# Fitting a nanobody to the helices of a HAD hydrolase

Phe39 sits in the middle of a largely helical, oily patch on our target, a HAD superfamily hydrolase from Solitalea. Around it lie Leu35, Tyr42, Leu90 and Ile93, with a loop carrying Arg95, Val96 and Pro97 alongside. All structures here, and every verdict on whether a mutation helps, hurts or preserves binding, come from computation rather than measurement.

Target sequence: MQQIIDKYPSKTTFVFDLDNTIFPSKDYDLQVYYLFGEFMEYTQPGIQEGKRILNYLAQKQGTTDRAELIDATIDHFAMDPMFKENFERLFRIARVPLKLLMYQQTLEFMQTLVADRKRLFILTAGDPEEQLNKIKQIEWNGLEKYLTVYFTEESEDKSVKTTLDKLSKEYNLTNDEMLLVGNESFKVSGIDLLLVGDLVKI

Starting nanobody: EVQLVESGGGLVQPGRSLTLSCAASGSISDIDLLGWYRQAPGKQRELVAAIFGSIIVYADSVKGRFTISRDNAKNSIYLQMNSLRPEDTALYYCARINLYRPRNSYWGQGTQVTVSS

The two are predicted to dock like this:
Amino acid sequence: MQQIIDKYPSKTTFVFDLDNTIFPSKDYDLQVYYLFGEFMEYTQPGIQEGKRILNYLAQKQGTTDRAELIDATIDHFAMDPMFKENFERLFRIARVPLKLLMYQQTLEFMQTLVADRKRLFILTAGDPEEQLNKIKQIEWNGLEKYLTVYFTEESEDKSVKTTLDKLSKEYNLTNDEMLLVGNESFKVSGIDLLLVGDLVKI
Amino acid sequence: EVQLVESGGGLVQPGRSLTLSCAASGSISDIDLLGWYRQAPGKQRELVAAIFGSIIVYADSVKGRFTISRDNAKNSIYLQMNSLRPEDTALYYCARINLYRPRNSYWGQGTQVTVSS
């Protein structure tokens, strides 16, 4: 981890994406699918196979967007359409059976950054209620005290750039002081990006 | 060990109201599915109403007439039953279902509701 930090000697501030940077987002999604399957088994007459619902959702994980996946699931199992809203709500409120575990290398990197007195931020897209629900259920190993969270949804254009501009202004930071950590979609012109693939050897 | 005790059942005339109560011997949690179920003679047990977190579900046959609620301070679950019909006659069960660990799911013994002229 120190080898990576040594490549960025001017960086005081590290801005992380949440999903698939800190933890595998499917670990959250699959647990929500499990709860929805079990919920349907106990709430809709004729649904007696909550495990089949989970297996269907798990098999399709990552192949379609969430809205399409939910619609397909409702249709496939002949669910009452009223349960679409309940499924969507579970992503915002679910208490997942298992704590969300960080990628080991991301955890070690953040621990090294805290020991080196660097400033840490999470900057995340998506519904703020859902993203907070994930954050509250991650096993942070004490790192949560050092984090400040920004949501792109709260900026006018909902972009990483505009949200990052707000963050940098609030903390009086220059572009040279910041390192983004995430996937290619997290890139902002004029600010260095550390790809999570270079941090987490998947 | 958790026990569930239903009360408030009885014989009532059509169009009247009853409130069923379910007292839990232990704390009720936001992670539990809290439900009222009913079983008429010769029929299978069916859902009446359920709470799971902020999600509330009603059977179509009771929607608009029945209201489920909870009181965490009293470890209690309620079913307000308005505009009762003869078709509502059944043994009513309270359930605390742990969707994560089914062995921690508990059912009450039931309270009888009879709607008759």
């Amino acid at each position: 981890m120190q080898q990576i930090i040594d490549k960025y000697p001017s960086k005081t501030t590290f801005v992380f994406d949440l999903d698939n940077t800190i933890f595998p987002s499917k670990d959250y999604d699959l647990q929500v699918y499990y709860l929805f399957g079990e919920f349907m088994e106990y709430t809709q007459p004729g649904i007696q196979e909550g495990k089949r619902i989970l297996n269907y959702l798990a098999q399709k994980q990552g192949t379609t967007d969430r809205a399409e996946l939910i619609d397909a699931t409702i249709d496939h199992f002949a669910m009452d359409p009223m349960f679409k809203e309940n499924f969507e709500r579970l992503f915002r409120i679910a208490r997942v059976p298992l704590k969300l575990l960080m990628y080991q290398q991301t955890l070690e990197f953040m621990q090294t950054l805290v020991a080196d007195r660097k400033r840490l931020f999470i900057l995340t897209a998506g519904d703020p209620e859902e993203q907070l629900n994930k954050i509250k259920q991650i096993e942070w190993n004490g790192l949560e005290k050092y984090l400040t969270v920004y949501f792109t949804e709260e900026s006018e254009d909902k972009s990483v750039k505009t949200t990052l501009d707000k963050l940098s202004k609030e903390y009086n930071l220059t572009n040279d002081e910041m390192l983004l950590v995430g996937n290619e979609s997290f890139k902002v012109s004029g600010i260095d990006l550390l790809l999570v693939g270079d941090l987490v050897k998947i | 060990e958790v026990q569930l005790v239903e009360s408030g059942g009885g014989l009532v005339q059509p169009g009247r109201s009853l409130t069923l109560s379910c007292a839990a011997s232990g704390s009720i949690s936001d992670i539990d599915l809290l439900g009222w179920y009913r079983q008429a003679p010769g029929k299978q047990r069916e859902l009446v109403a359920a709470i799971f977190g902020s999600i509330i579900v009603y059977a179509d046959s009771v929607k608009g007439r029945f209201t489920i609620s909870r009181d965490n301070a009293k470890n209690s679950i309620y079913l307000q039953m308005n505009s009762l019909r003869p078709e509502d006659t059944a043994l009513y069960y309270c359930a605390r279902i742990n969707l994560y660990r089914p062995r921690n799911s508990y059912w009450g013994q039931g309270t009888q509701v009879t709607v008759s002229s």

Numbering runs sequentially along each chain, not by an antibody scheme. At the start, the nanobody's CDR1 lays Ile31 against target Arg95, while Phe52, Ile55 and Val57 of CDR2 gather around target Phe39. From CDR3, Leu99 and Tyr100 reach the helix bearing Phe39 and the nearby loop. Each trial mutates the best design so far, called the parent.

## Trial 1: Y100I

Y100I makes a far poorer predicted binder. In the parent, Tyr100 of CDR3 rests against target Leu35 and Pro97 and hydrogen-bonds to the backbone of Arg95. The variant cannot be placed reliably, perhaps because isoleucine has neither the ring's reach nor a side-chain hydrogen-bond donor.

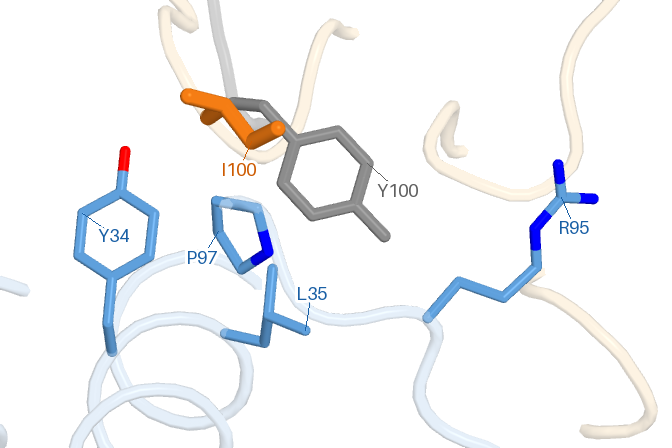
Y100I laid onto the parent's pose, with the old side chain gray, the new one orange and target Tyr34, Leu35, Arg95 and Pro97 blue. Each close-up shows one of several predicted models, with close polar atoms joined by dashes; the description keeps to bonds found in a majority of the models.

## Trial 2: I55H

With I55H, the design ranks far worse. Ile55 of CDR2 nestles among target Phe39, Asn86, Arg89, Leu90 and Ile93. Histidine yields no dependable pose; its flat, polar ring probably suits this partly greasy surface poorly.

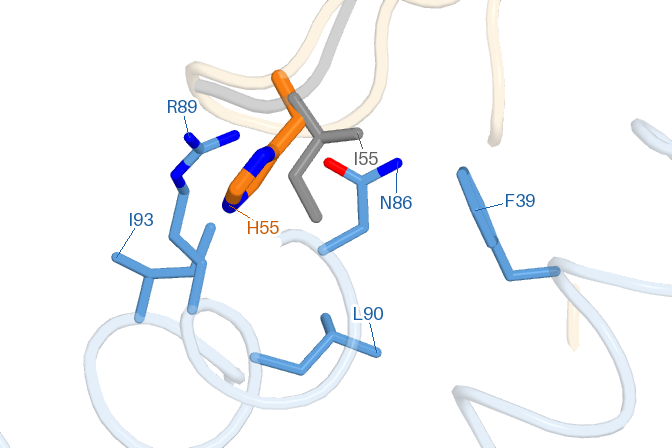
I55H on the parent's pose, among target Phe39, Asn86, Arg89, Leu90 and Ile93.

## Trial 3: I31Y+Y100W

I31Y+Y100W is a far better predicted binder and becomes the parent. Tyr31 leans on target Arg95, as isoleucine did. Trp100 keeps the old tyrosine's contacts, including the hydrogen bond to the Arg95 backbone, and adds target Gln31, Tyr34 and Val96.

Nearby, binder Phe52 gains target Leu35 and Ile93, while binder Leu99 gains Leu35 but loses its backbone hydrogen bond to Tyr34. The broad indole looks like the main contributor, although this trial alone cannot separate the mutations.

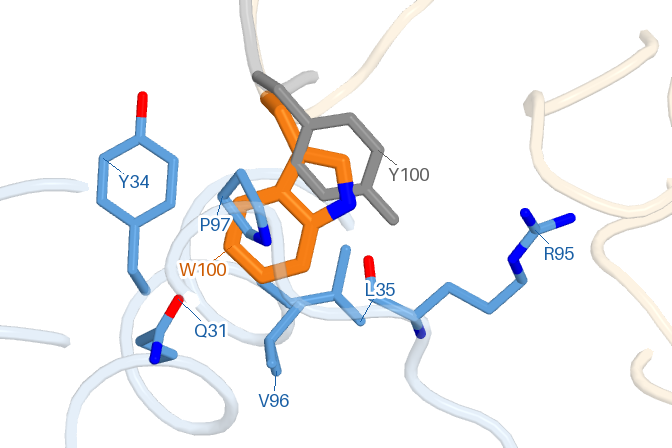
Y100W beside target Gln31, Tyr34, Leu35, Arg95, Val96 and Pro97.

## Trial 4: Y31L+W100L

Y31L+W100L ranks far worse than the new parent. The nanobody adopts a different pose, in which Leu31 leaves target Arg95 and only grazes Arg89 and Ile93. Leu100 meets target Ile93, Ala94 and Arg95, without tryptophan's hydrogen bond or its contacts around Leu35. Losing the indole is a plausible cause, but two positions change together.

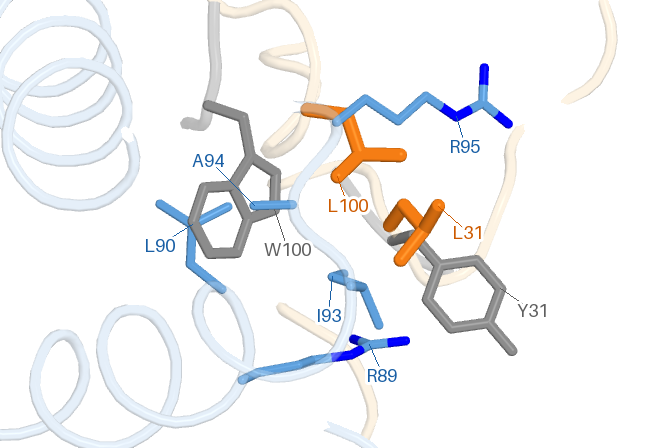
Y31L+W100L with the parent laid onto the new pose, near target Arg89, Ile93, Ala94 and Arg95.

## Trial 5: L99N+P102Y

Predicted binding falls sharply with L99N+P102Y. The parent's Leu99 lies against target Leu35, Glu38, Phe39 and Tyr42, and its Pro102 also touches Tyr42. The variant's placement is uncertain. A polar amide among oily neighbours could be responsible, as could a CDR3 loop deprived of proline's stiffness.

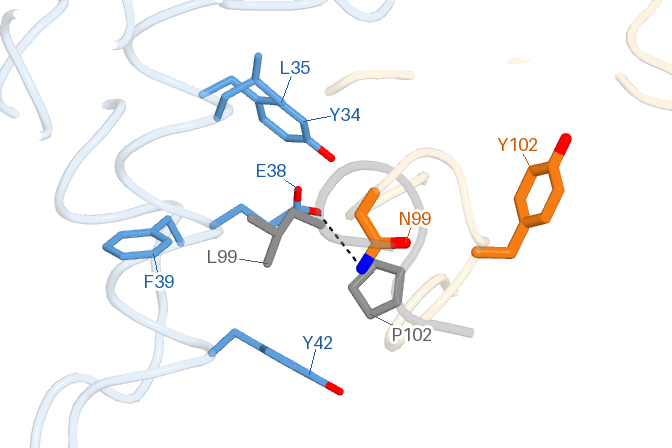
L99N+P102Y near target Tyr34, Leu35, Glu38, Phe39 and Tyr42.

## Trial 6: L99V

L99V is a much poorer predicted binder. No trustworthy arrangement replaces leucine's fit along the target helix from Leu35 to Tyr42. Valine is still hydrophobic, but it is shorter and branches next to the backbone, suggesting that oiliness alone is not enough.

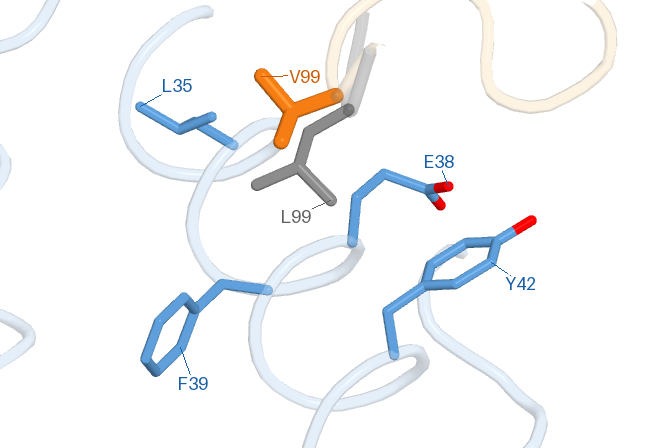
L99V on the parent's pose, facing target Leu35, Glu38, Phe39 and Tyr42.

## Trial 7: Y31I+L99I

The pair Y31I+L99I ranks far worse. It alters both Tyr31's contact with target Arg95 and Leu99's seat beside target Phe39, leaving no reliable pose to inspect. Since the starting design docks with Ile31, suspicion leans toward position 99.

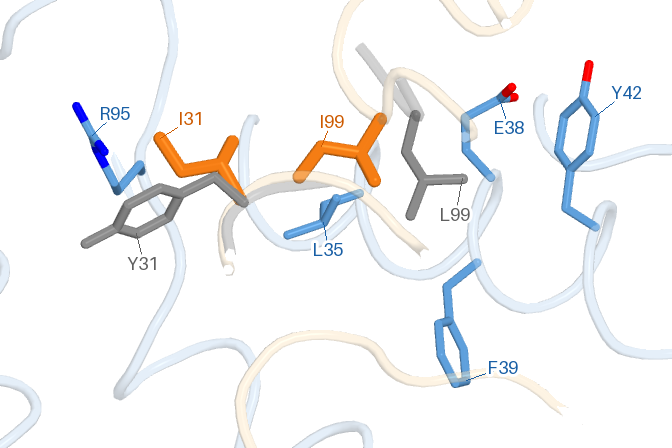
Y31I+L99I on the parent's pose, with target Leu35, Glu38, Phe39, Tyr42 and Arg95.

## Trial 8: Y31L

Y31L alone ranks about the same, so the parent keeps Tyr31. Leucine rests against target Arg95 just as tyrosine does, so this contact apparently needs no ring. That points to W100L as the main liability in trial 4.

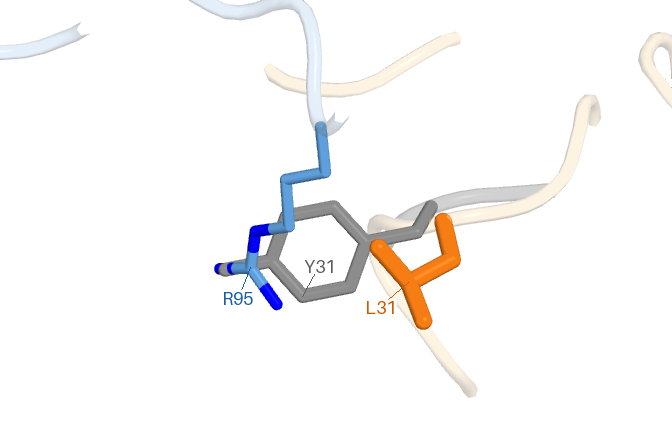
Y31L next to target Arg95.

## Trial 9: W100Y

The reversion W100Y gives a far poorer predicted binder. Tyrosine still touches target Leu35 and Pro97 and bonds to the Arg95 backbone, but it no longer packs against Gln31, Tyr34 or Val96. Binder Phe52 also loses target Leu35 and Ile93, and binder Ile55 loses Leu90.

New hydrogen bonds from the backbones of binder residues 99 and 100 to target Tyr34 do not compensate. With Tyr31 held constant, this isolates tryptophan's value, which likely comes from its larger surface.

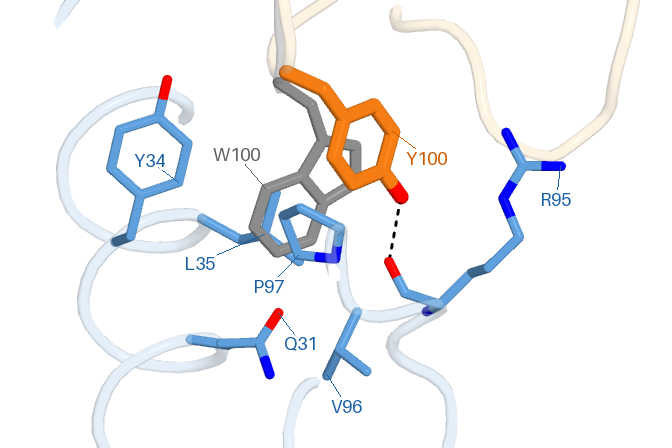
W100Y among target Gln31, Tyr34, Leu35, Arg95, Val96 and Pro97.

## Trial 10: A50M

A50M leaves predicted binding essentially unchanged and is not kept. Ala50 of CDR2 has no consistent target contact, whereas methionine reaches Phe39. Meanwhile, binder Leu33, Phe52 and Ile55 lose target Phe39, Ile93 and Asn86, respectively, so the gain and losses may cancel.

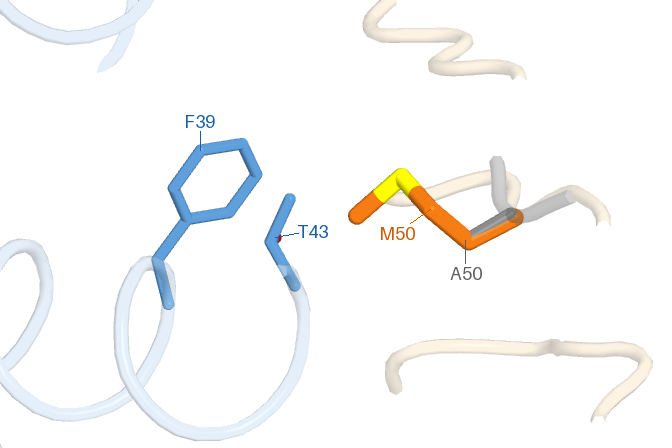
A50M near target Phe39 and Thr43.

## Trial 11: F52M

F52M ranks worse. The parent's Phe52 spans target Leu35, Leu90 and Ile93, and methionine trades these for Phe39 alone. A flexible chain seems less able than a rigid ring to bridge the helices.

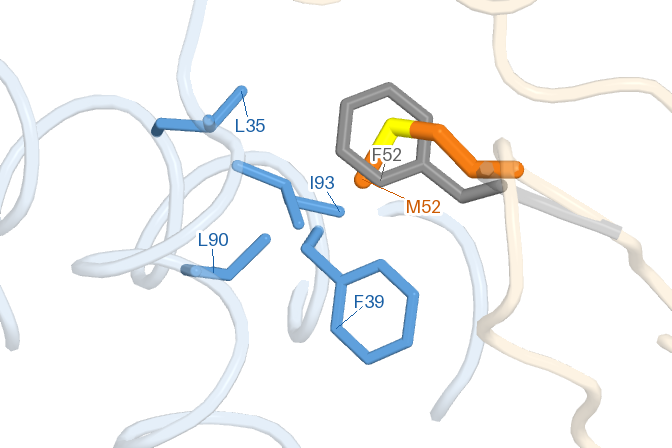
F52M with target Leu35, Phe39, Leu90 and Ile93.

## Trial 12: L99I

On its own, L99I is a far poorer predicted binder. Leucine's contacts with target Leu35, Glu38, Phe39 and Tyr42 give way to an unsettled pose. The two side chains are isomers, so the branch position probably matters. This mutation is enough to account for trial 7.

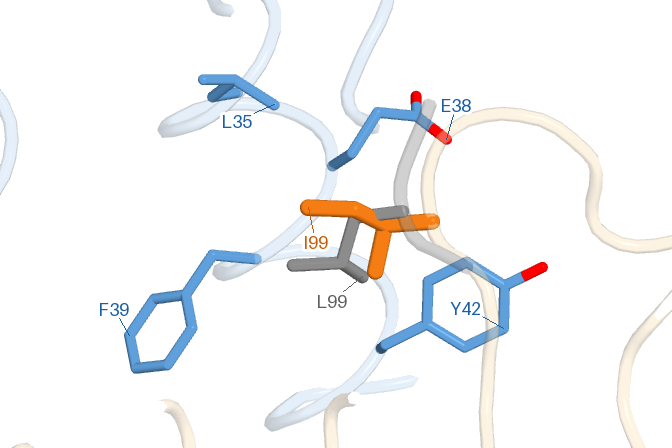
L99I beside target Leu35, Glu38, Phe39 and Tyr42.

## Trial 13: F52Y

F52Y ranks better and is carried into the parent. Tyrosine retains target Leu35, Leu90 and Ile93 and adds Phe39, combining the contacts that phenylalanine and methionine make separately. No hydrogen bond to the target appears for its hydroxyl, so fuller packing is the likelier explanation.

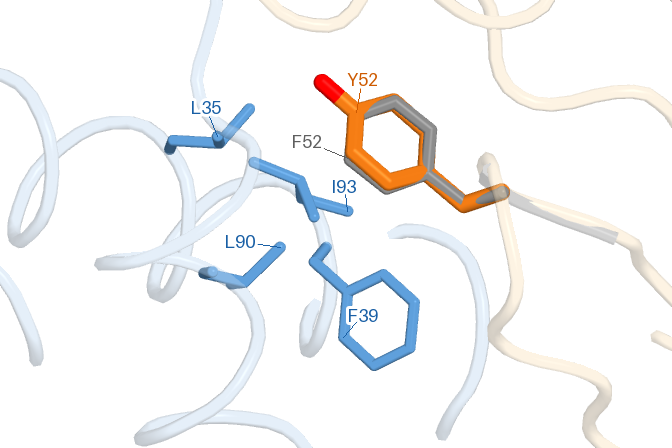
F52Y among target Leu35, Phe39, Leu90 and Ile93.

## Trial 14: Y52R+W100A

Y52R+W100A produces a much poorer predicted binder, with no convincing pose. Arginine brings a charge to the hydrophobic patch that Tyr52 covers, and alanine removes the indole linking target Leu35 to the Arg95 loop. Either could be costly.

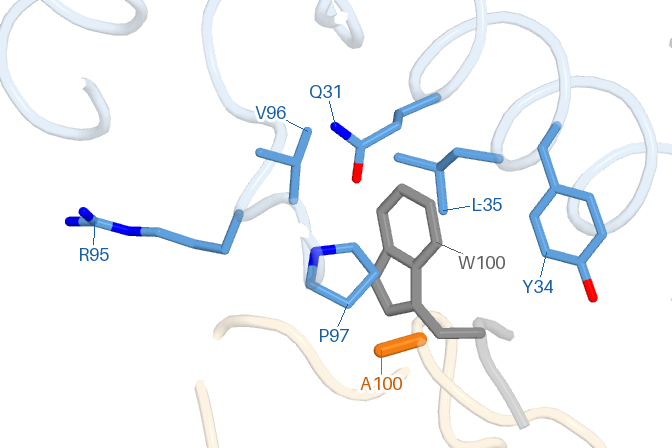
W100A on the parent's pose, with target Gln31, Tyr34, Leu35, Arg95, Val96 and Pro97.

## Trial 15: N104D

N104D ranks roughly level with the parent, which stays unchanged. Neither asparagine nor aspartate at this CDR3 position makes lasting contact with the target, which may be why the added charge matters little.

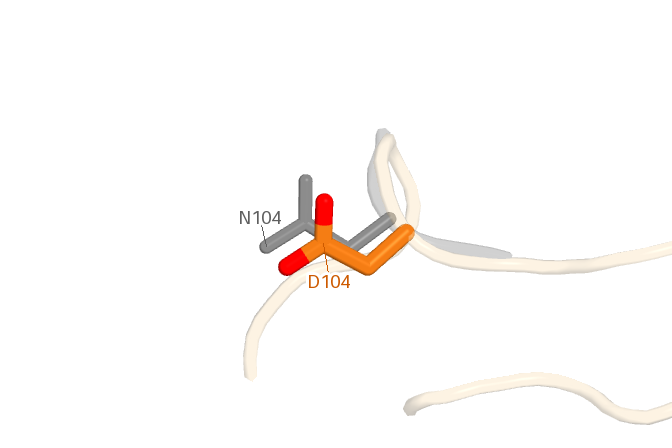
N104D, with no target residue close enough to draw.

## Trial 16: L99D+P102G

With L99D+P102G, the nanobody ranks far worse. The parent's Leu99 and Pro102 both meet target Tyr42, but the variant has no secure placement. Aspartate would put a negative charge on an oily surface beside target Glu38, and glycine may loosen the loop; their effects cannot be separated here.

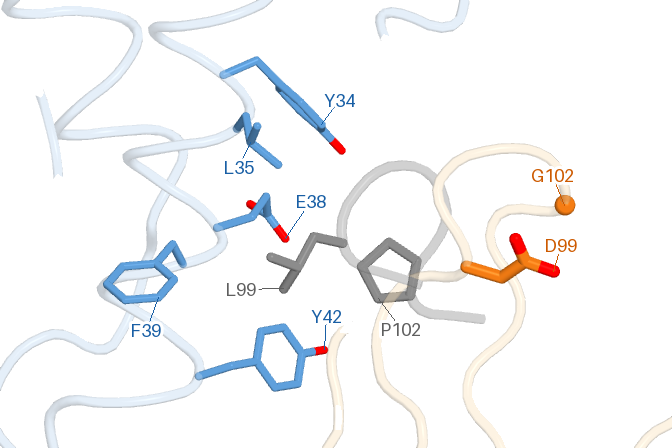
L99D+P102G on the parent's pose, near target Tyr34, Leu35, Glu38, Phe39 and Tyr42.

## The final design: I31Y+F52Y+Y100W

The best design is the one from trial 13. It is a far better predicted binder than the start, and its interface is modelled with confidence. In that model, binder Tyr31 also hydrogen-bonds to target Arg95, and the backbone of Trp100 to target Tyr34.

Final sequence: EVQLVESGGGLVQPGRSLTLSCAASGSISDYDLLGWYRQAPGKQRELVAAIYGSIIVYADSVKGRFTISRDNAKNSIYLQMNSLRPEDTALYYCARINLWRPRNSYWGQGTQVTVSS

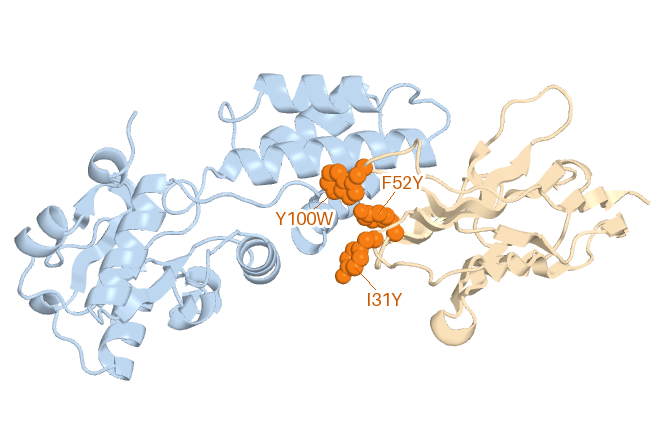
The final complex, with the target pale blue, the binder pale orange and the I31Y, F52Y and Y100W side chains as orange spheres.

## What this target wants

The predictions favor closely fitted hydrophobic side chains at binder positions 52, 55, 99 and 100. Tryptophan does best at 100, where it spans helix and loop and bonds to the target's Arg95 backbone. Position 99 favors leucine against target Phe39 and Tyr42. Position 52 prefers an aromatic ring, especially tyrosine, across target Leu35, Phe39, Leu90 and Ile93, while 55 prefers isoleucine to histidine.

There is more freedom elsewhere: leucine at 31, methionine at 50 and aspartate at 104 are each tolerated. The predictions argue against shrinking residue 100, putting valine or isoleucine at 99, or giving up the ring at 52. They also disfavor charged or strongly polar side chains at 52 and 99, although that evidence comes from paired mutations.